# Mutating a minibinder against allophanate hydrolase 2 subunit 2

The target is allophanate hydrolase 2 subunit 2 from Flavobacteriaceae.

Target sequence: MEVYVGPEFENLTDAQQKKLLSIRFTISNNNSRMGYQLNENFQNNLEAIITGPVIPGTVQLTPSGKLIVLMRDCQTTGGYPRVLQLSETAINSLSQKYTGQAISFKLSK

Starting binder sequence: QRSELSDEEIYERYAEGSELGRELLREAPSVTRAEFIEFARQFLRMIDEGGLENMSEKSFRKYFAWIFRIFVKYKEAQ

Predicted complex (target, then binder):
């Protein structure tokens, strides 16, 4: 999945940034046009943000370690760190995937 | 509501009259006046519809810049 950095990506440590871009994630049963939750827990030290705008393709990372990729019918606001943003092609590709399929994030060149 | 401002008012406030807007347009010379105005109007609608009108000026600038840069990347990838 081709991605750009989100506004809170810089708040991750260098090691966490590298892991986020190297781990093979799997799509959980919690997937819909609202969003795709990933199975793998991602340890971090981020705090909740003051509610801000989110768009389709925004990757949220909760302080508890849940990764959520927002999709076409997503909400317009959220209180979780936004660590990545999917490219438009990656959003379309993800929408065709289902539970148990693997994905990884790759920074756009 | 700021999303109801005229094209001229939007461009003055968010492009020409804004240090951030001038910086963003310098970074993205491919973005036309009309494209910037449409982007800014849609961003303002998102703020209004999301109930975010009490957002700090610092947060507004951060999120405006972030989403603008995504818009540019989506435009340039086509």
């Amino acid at each position: 999945m081709e991605v750009y950095v989100g506004p809170e990506f810089e708040n991750l440590t260098d090691a966490q940034q590298k892991k986020l871009l190297s781990i093979r994630f799997t799509i959980s049963n919690n997937n819909s046009r609202m969003g795709y939750q990933l199975n793998e827990n991602f340890q971090n030290n981020l705090e909740a943000i003051i509610t801000g705008p989110v768009i389709p393709g925004t990757v949220q990372l909760t302080p508890s370690g849940k990764l959520i990729v927002l999709m076409r019918d997503c909400q317009t606001t959220g209180g979780y760190p936004r660590v990545l943003q999917l490219s438009e092609t990656a959003i379309n590709s993800l929408s065709q995937k289902y539970t148990g399929q693997a994905i990884s994030f790759k920074l756009s060149k | 509501q700021r999303s109801e401002l005229s094209d001229e008012e939007i461009y003055e406030r968010y492009a020409e009259g804004s240090e951030l807007g001038r910086e963003l347009l310098r970074e993205a010379p491919s973005v036309t006046r009309a494209e910037f105005i449409e982007f800014a109007r849609q961003f303002l609608r998102m703020i209004d519809e999301g109930g975010l009108e009490n957002m700090s000026e610092k947060s507004f600038r951060k999120y405006f810049a972030w989403i603008f840069r995504i818009f540019v990347k989506y435009k340039e990838a086509q």

None of these binders has been made or tested; all structures and binding effects are predictions.

## Candidate 1: M46A+I70L

The M46A+I70L variant shows far poorer predicted binding than the starting design. The binder's Met46, in helix 3, normally rests against target Pro53 and Ile55, while its Ile70, in helix 4, meets target Tyr4 and Gln85. Alanine removes most of the first side chain, and leucine moves the branch point of the second. The variant has no reliable placement on the target. Lost hydrophobic fit is a plausible cause, but neither mutation can be blamed individually, and both are dropped.

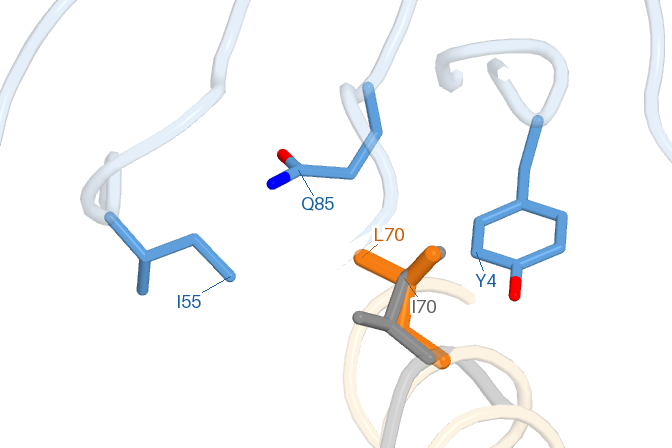
I70L is shown with the old side chain in gray, the new one in orange, and target Tyr4, Ile55 and Gln85 in blue. Here and below, any dashes link polar atoms that lie close in one sampled model; the discussion ignores those that don't recur across predictions.

## Candidate 2: W66V

W66V seems to diminish predicted affinity sharply. Trp66, in the binder's helix 4, lies against Pro7 and Arg82, which belong to two different target loops. A broad indole ring suits both a proline ring and the flat end of an arginine. Valine is probably too small to span them, although the modelled complex is too uncertain to show its contacts. Tryptophan stays.

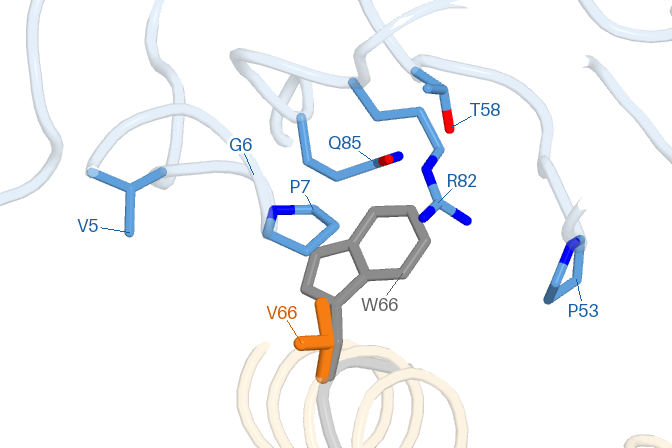
W66V is laid onto the earlier design's pose, with target residues including Pro7, Thr58 and Arg82.

## Candidate 3: Y63R

With Y63R, predicted binding suffers badly. The binder's Tyr63, also in helix 4, touches target Gly52, Pro53 and Arg82, and forms a hydrogen bond to that arginine. The mutation would put a second positive charge beside it. Repulsion is a reasonable inference, though no dependable bound structure emerges to check it against. The mutation is discarded.

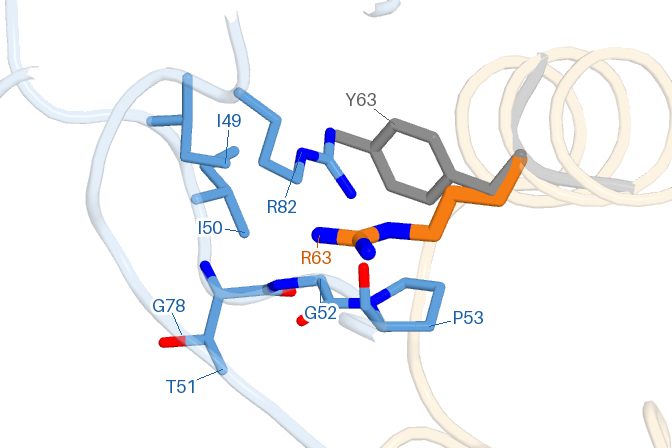
Y63R is overlaid on the earlier design's pose, with target residues including Gly52, Pro53 and Arg82.

## Candidate 4: L52E

Benchmarked against the best design so far, still the starting sequence, the L52E variant ranks about equally for predicted binding. Leu52 sits in a binder loop beside target Thr51, Gly52, Pro53 and Thr77. Glutamate keeps the contacts with the threonines and loses the others, while binder Ile47 now reaches target Pro53. The threonines' hydroxyl groups may make a polar neighbor acceptable, and the new contact may offset the losses. With no clear gain, leucine remains.

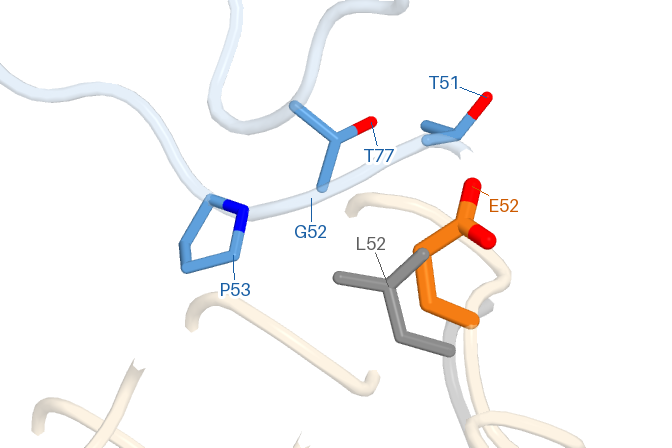
L52E appears beside target Thr51, Gly52, Pro53 and Thr77.

## Candidate 5: W66D

The W66D variant shows much poorer computed binding and is set aside. Aspartate could in principle pair with target Arg82, but it gives up the wide surface that binder Trp66 presents to that residue and to target Pro7. No trustworthy binding arrangement results. Since a small hydrophobic residue and a small acidic one both fare badly, the size and shape of the ring probably matter here.

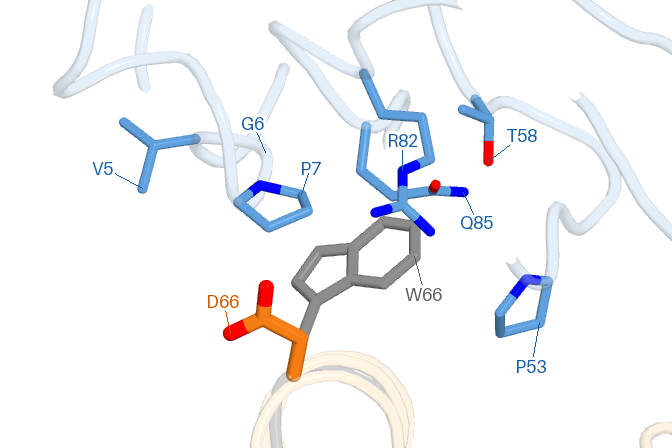
W66D is placed on the earlier design's pose, among target residues including Pro7, Arg82 and Gln85.

## Candidate 6: Y63L

Y63L seems to diminish modelled affinity greatly. Leucine still touches target Pro53, but loses the tyrosine's contacts with target Gly52 and Arg82, including the hydrogen bond. Binder Trp66 also parts from that arginine, gaining instead a contact with target Gly6 and a hydrogen bond to the backbone of target Val5. These gains apparently cannot make up for letting go of the arginine, and tyrosine is retained. Notice that one mutation can alter what a neighbor a helical turn away is doing.

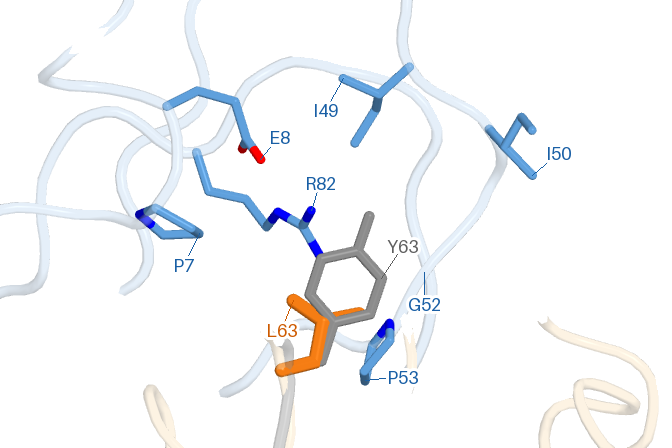
Y63L is shown with nearby target residues, including Pro7, Pro53 and Arg82.

## Candidate 7: W66L+Y74M

In the case of W66L+Y74M, predicted binding suffers severely. Tyr74, late in the binder's helix 4, lies against target Tyr4, Ser87 and Glu88, and makes hydrogen bonds to target Gln85 and the backbone of target Leu86. Methionine has neither its ring nor its hydroxyl, and leucine at binder position 66 removes the indole that meets target Pro7 and Arg82. The variant cannot be positioned with any certainty. Either loss, or both, could be responsible, and neither mutation is kept.

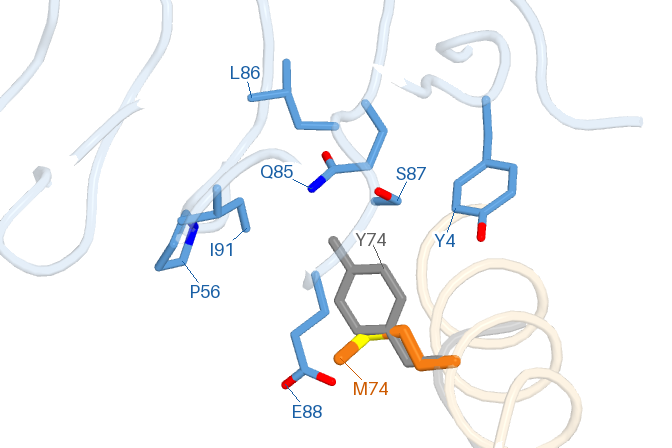
Y74M is laid onto the earlier design's pose, with target residues including Tyr4, Gln85, Leu86 and Glu88.

## Candidate 8: I70H

Compared with the best design so far, the I70H variant ranks far lower for predicted binding. Binder Ile70 fits against Tyr4 and Gln85, both on target strands. Histidine is flatter and more polar, so it may suit this space poorly, but its bound position is too doubtful to confirm that. Isoleucine stays.

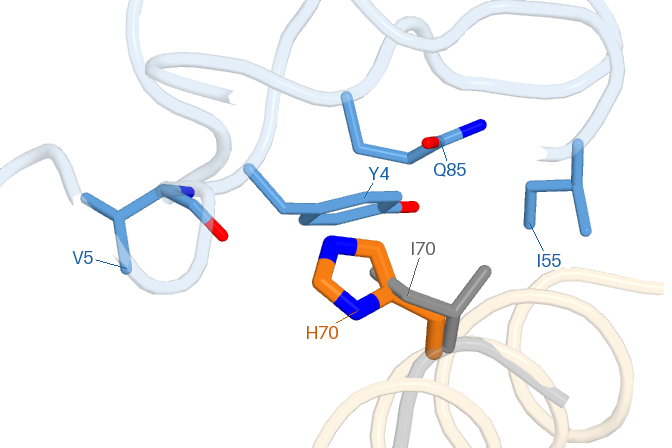
I70H is superimposed on the earlier design's pose, beside target Tyr4, Val5, Ile55 and Gln85.

## Candidate 9: E12R+S30D

The E12R+S30D variant shows better predicted binding and becomes the best design so far. Binder position 12 is in helix 1 and position 30 is in a loop. Neither has a lasting contact with the target before or after mutation, so their contacts do not explain the gain. Reversing one charge and adding another might affect the binder's own fold or its long-range electrostatics, but this is conjecture. Both mutations are carried forward, their separate contributions unknown.

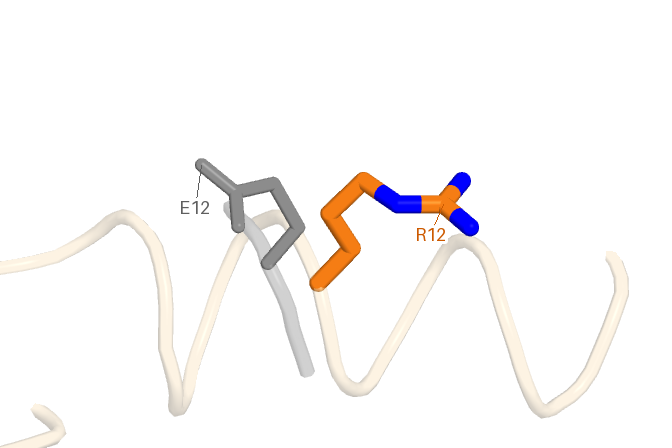
E12R is shown with no target residue near enough to be drawn.

## Candidate 10: L52E+Y63M

L52E+Y63M seems to diminish predicted affinity relative to the new best design, and the pair is dropped. Glutamate in the binder loop again holds on to target Thr51 and Thr77 while losing Gly52. Methionine at binder position 63 touches target Pro7, Pro53 and Arg82, but lacks the tyrosine's hydrogen bond to the arginine. Binder Phe43 and Ile47 also come into contact with target Pro53. Since L52E alone is roughly neutral in the starting design, the missing hydrogen bond is the likelier cause, though Y63M is not tried alone.

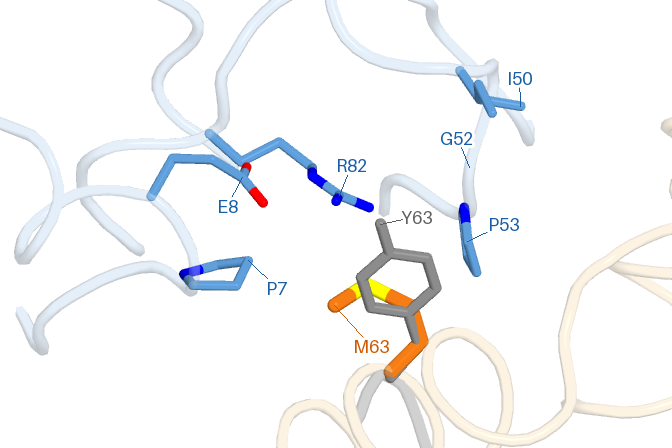
Y63M appears among target residues including Pro7, Pro53 and Arg82.

## Candidate 11: K73D+Y74W

As for K73D+Y74W, computed binding suffers heavily. Both binder residues sit in helix 4 and originally touch target Tyr4. Aspartate shortens the lysine side chain and reverses its charge. Tryptophan is bulkier than tyrosine and lacks its hydroxyl, which may cost the hydrogen bonds to target Gln85 and Leu86. With no credible bound arrangement, these explanations cannot be told apart. Both mutations are rejected.

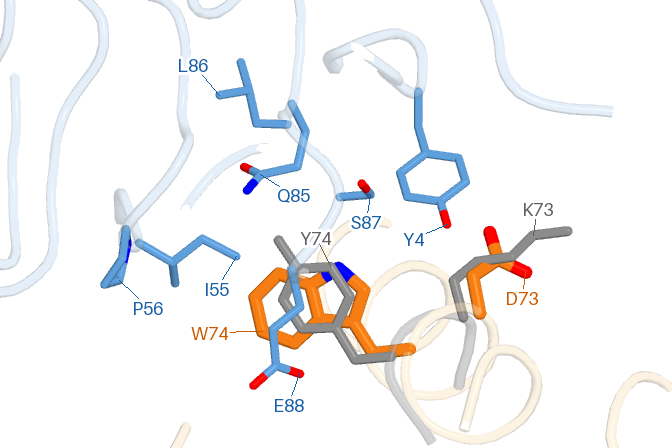
K73D+Y74W is shown with target residues including Tyr4, Gln85, Leu86 and Glu88.

## Candidate 12: L52V

Set against the best design so far, the L52V variant ranks about equally for predicted binding and is not adopted. The shorter valine keeps target Thr51 and Thr77 but loses Gly52. Meanwhile, binder Phe43 and Ile47 reach target Pro53, and binder Met46 reaches target Thr76. Together with L52E, this suggests a tolerant loop position where quite different side chains can meet the threonines.

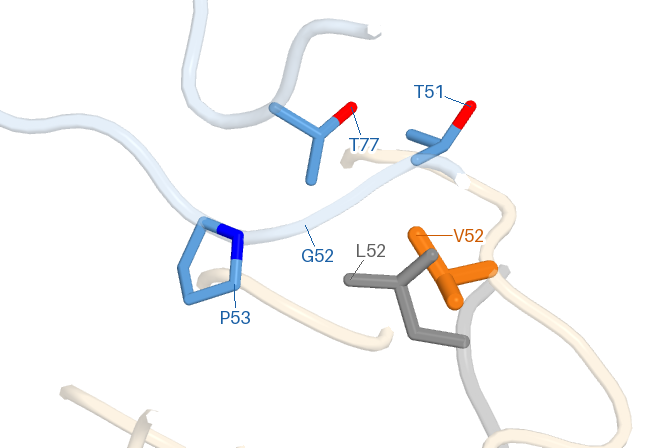
L52V is drawn next to target Thr51, Gly52, Pro53 and Thr77.

## Candidate 13: Q78M

The Q78M variant shows poorer predicted binding. Gln78, the binder's last residue, only grazes target Glu88, and methionine makes no persistent contact at all. A polar side chain may suit this chain end better than a hydrophobic one, but so small a change in contact does little to explain the result. Glutamine remains.

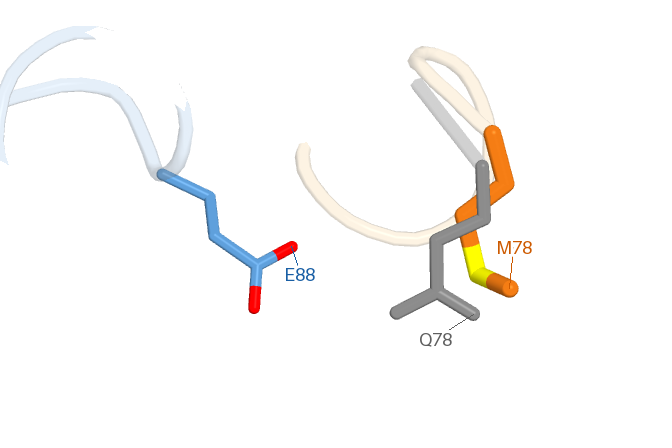
Q78M is shown with target Glu88.

## Candidate 14: Y63S+Y74R

Y63S+Y74R seems to leave predicted affinity roughly intact. Despite its small size, binder Ser63 touches target Pro53 and keeps a hydrogen bond to target Arg82. Binder Arg74 gives up the tyrosine's hydrogen bonds and its contacts with target Tyr4 and Ser87, but forms a salt bridge with Glu88 on a target helix. Elsewhere, binder Phe43 gains target Pro53, and binder Trp66 gains target Thr58 and Gln85.

Both tyrosines can therefore be replaced together, perhaps because each replacement finds a polar partner. The best design so far is nevertheless unchanged.

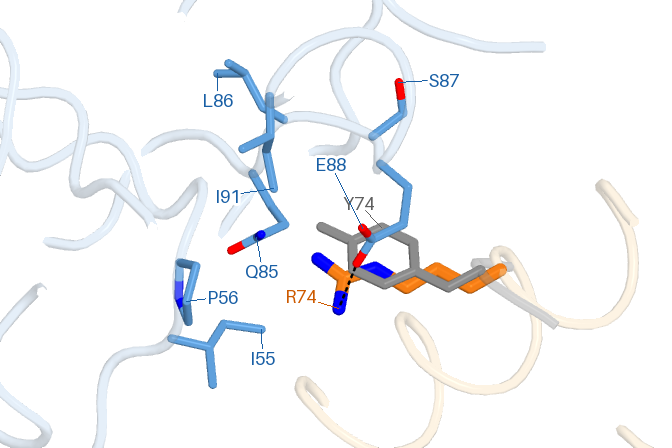
Y74R appears with target residues including Gln85, Leu86, Ser87 and Glu88.

## Candidate 15: Y63D

With Y63D, predicted binding improves. Aspartate preserves the contact with target Pro53 and replaces the tyrosine's hydrogen bond to target Arg82 with a salt bridge. A polar link to this arginine plausibly accounts for the whole series at binder position 63. Tyrosine and serine offer a hydrogen bond, leucine and methionine make none, arginine brings a like charge, and aspartate brings the opposite one. Y63D joins E12R+S30D in the best design so far.

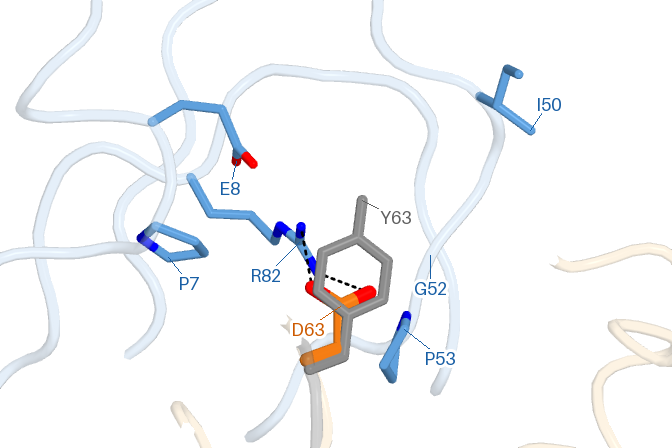
Y63D is shown among target residues including Gly52, Pro53 and Arg82.

## Candidate 16: I67L

Benchmarked against the best design so far, the I67L variant ranks higher for predicted binding and is kept. Ile67, in the binder's helix 4, touches target Pro53. Leucine maintains that contact and also reaches target Ile55. The two side chains are the same size, but leucine branches farther from the backbone, which probably lets it cover this hydrophobic patch more fully. Its greater preference for helices may also help.

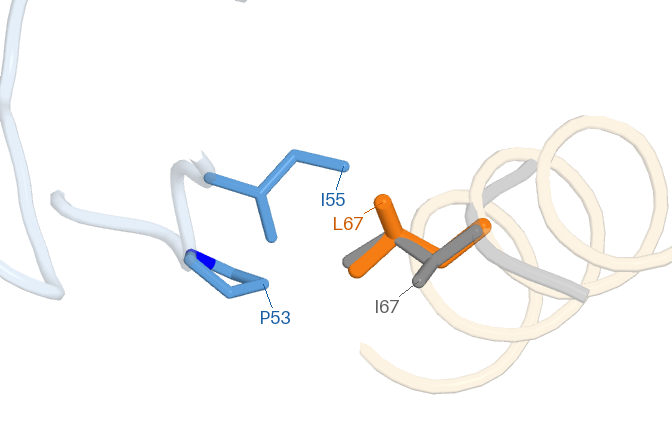
I67L is drawn beside target Pro53 and Ile55.

## The resulting design

The best design overall carries E12R+S30D+Y63D+I67L. It ranks far above the starting design for predicted binding, and its interface is modelled with confidence.

Final sequence: QRSELSDEEIYRRYAEGSELGRELLREAPDVTRAEFIEFARQFLRMIDEGGLENMSEKSFRKDFAWLFRIFVKYKEAQ

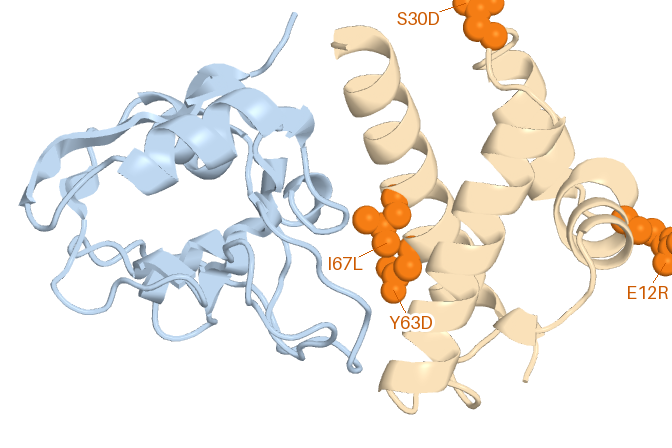
The whole final complex is shown with the target in pale blue, the binder in pale orange, and the side chains that differ from the start as orange spheres.

## What this target wants from a binder

The predictions favor an interface carried mainly by the binder's helix 4. Position 63 does best with aspartate facing target Arg82, alongside the existing salt bridge from binder Lys62 to target Glu8. Position 66 favors tryptophan against target Pro7 and Arg82. Hydrophobic side chains fill in around them: binder Leu67 and Met46 cover target Pro53 and Ile55, and binder Ile70 meets target Tyr4 and Gln85.

At binder position 74, tyrosine supplies both surface contact and hydrogen bonds, while arginine paired with target Glu88 is tolerated, at least together with Y63S. Binder loop position 52 accepts leucine, valine or glutamate. Away from the interface, the predictions favor E12R+S30D as a pair, for reasons that remain unclear.

On the binder, they argue against arginine or leucine at 63, small residues at 66, histidine at 70 and methionine at 78. They also disfavor M46A+I70L, W66L+Y74M, L52E+Y63M and K73D+Y74W, although those outcomes belong to the pairs and cannot be assigned to single mutations.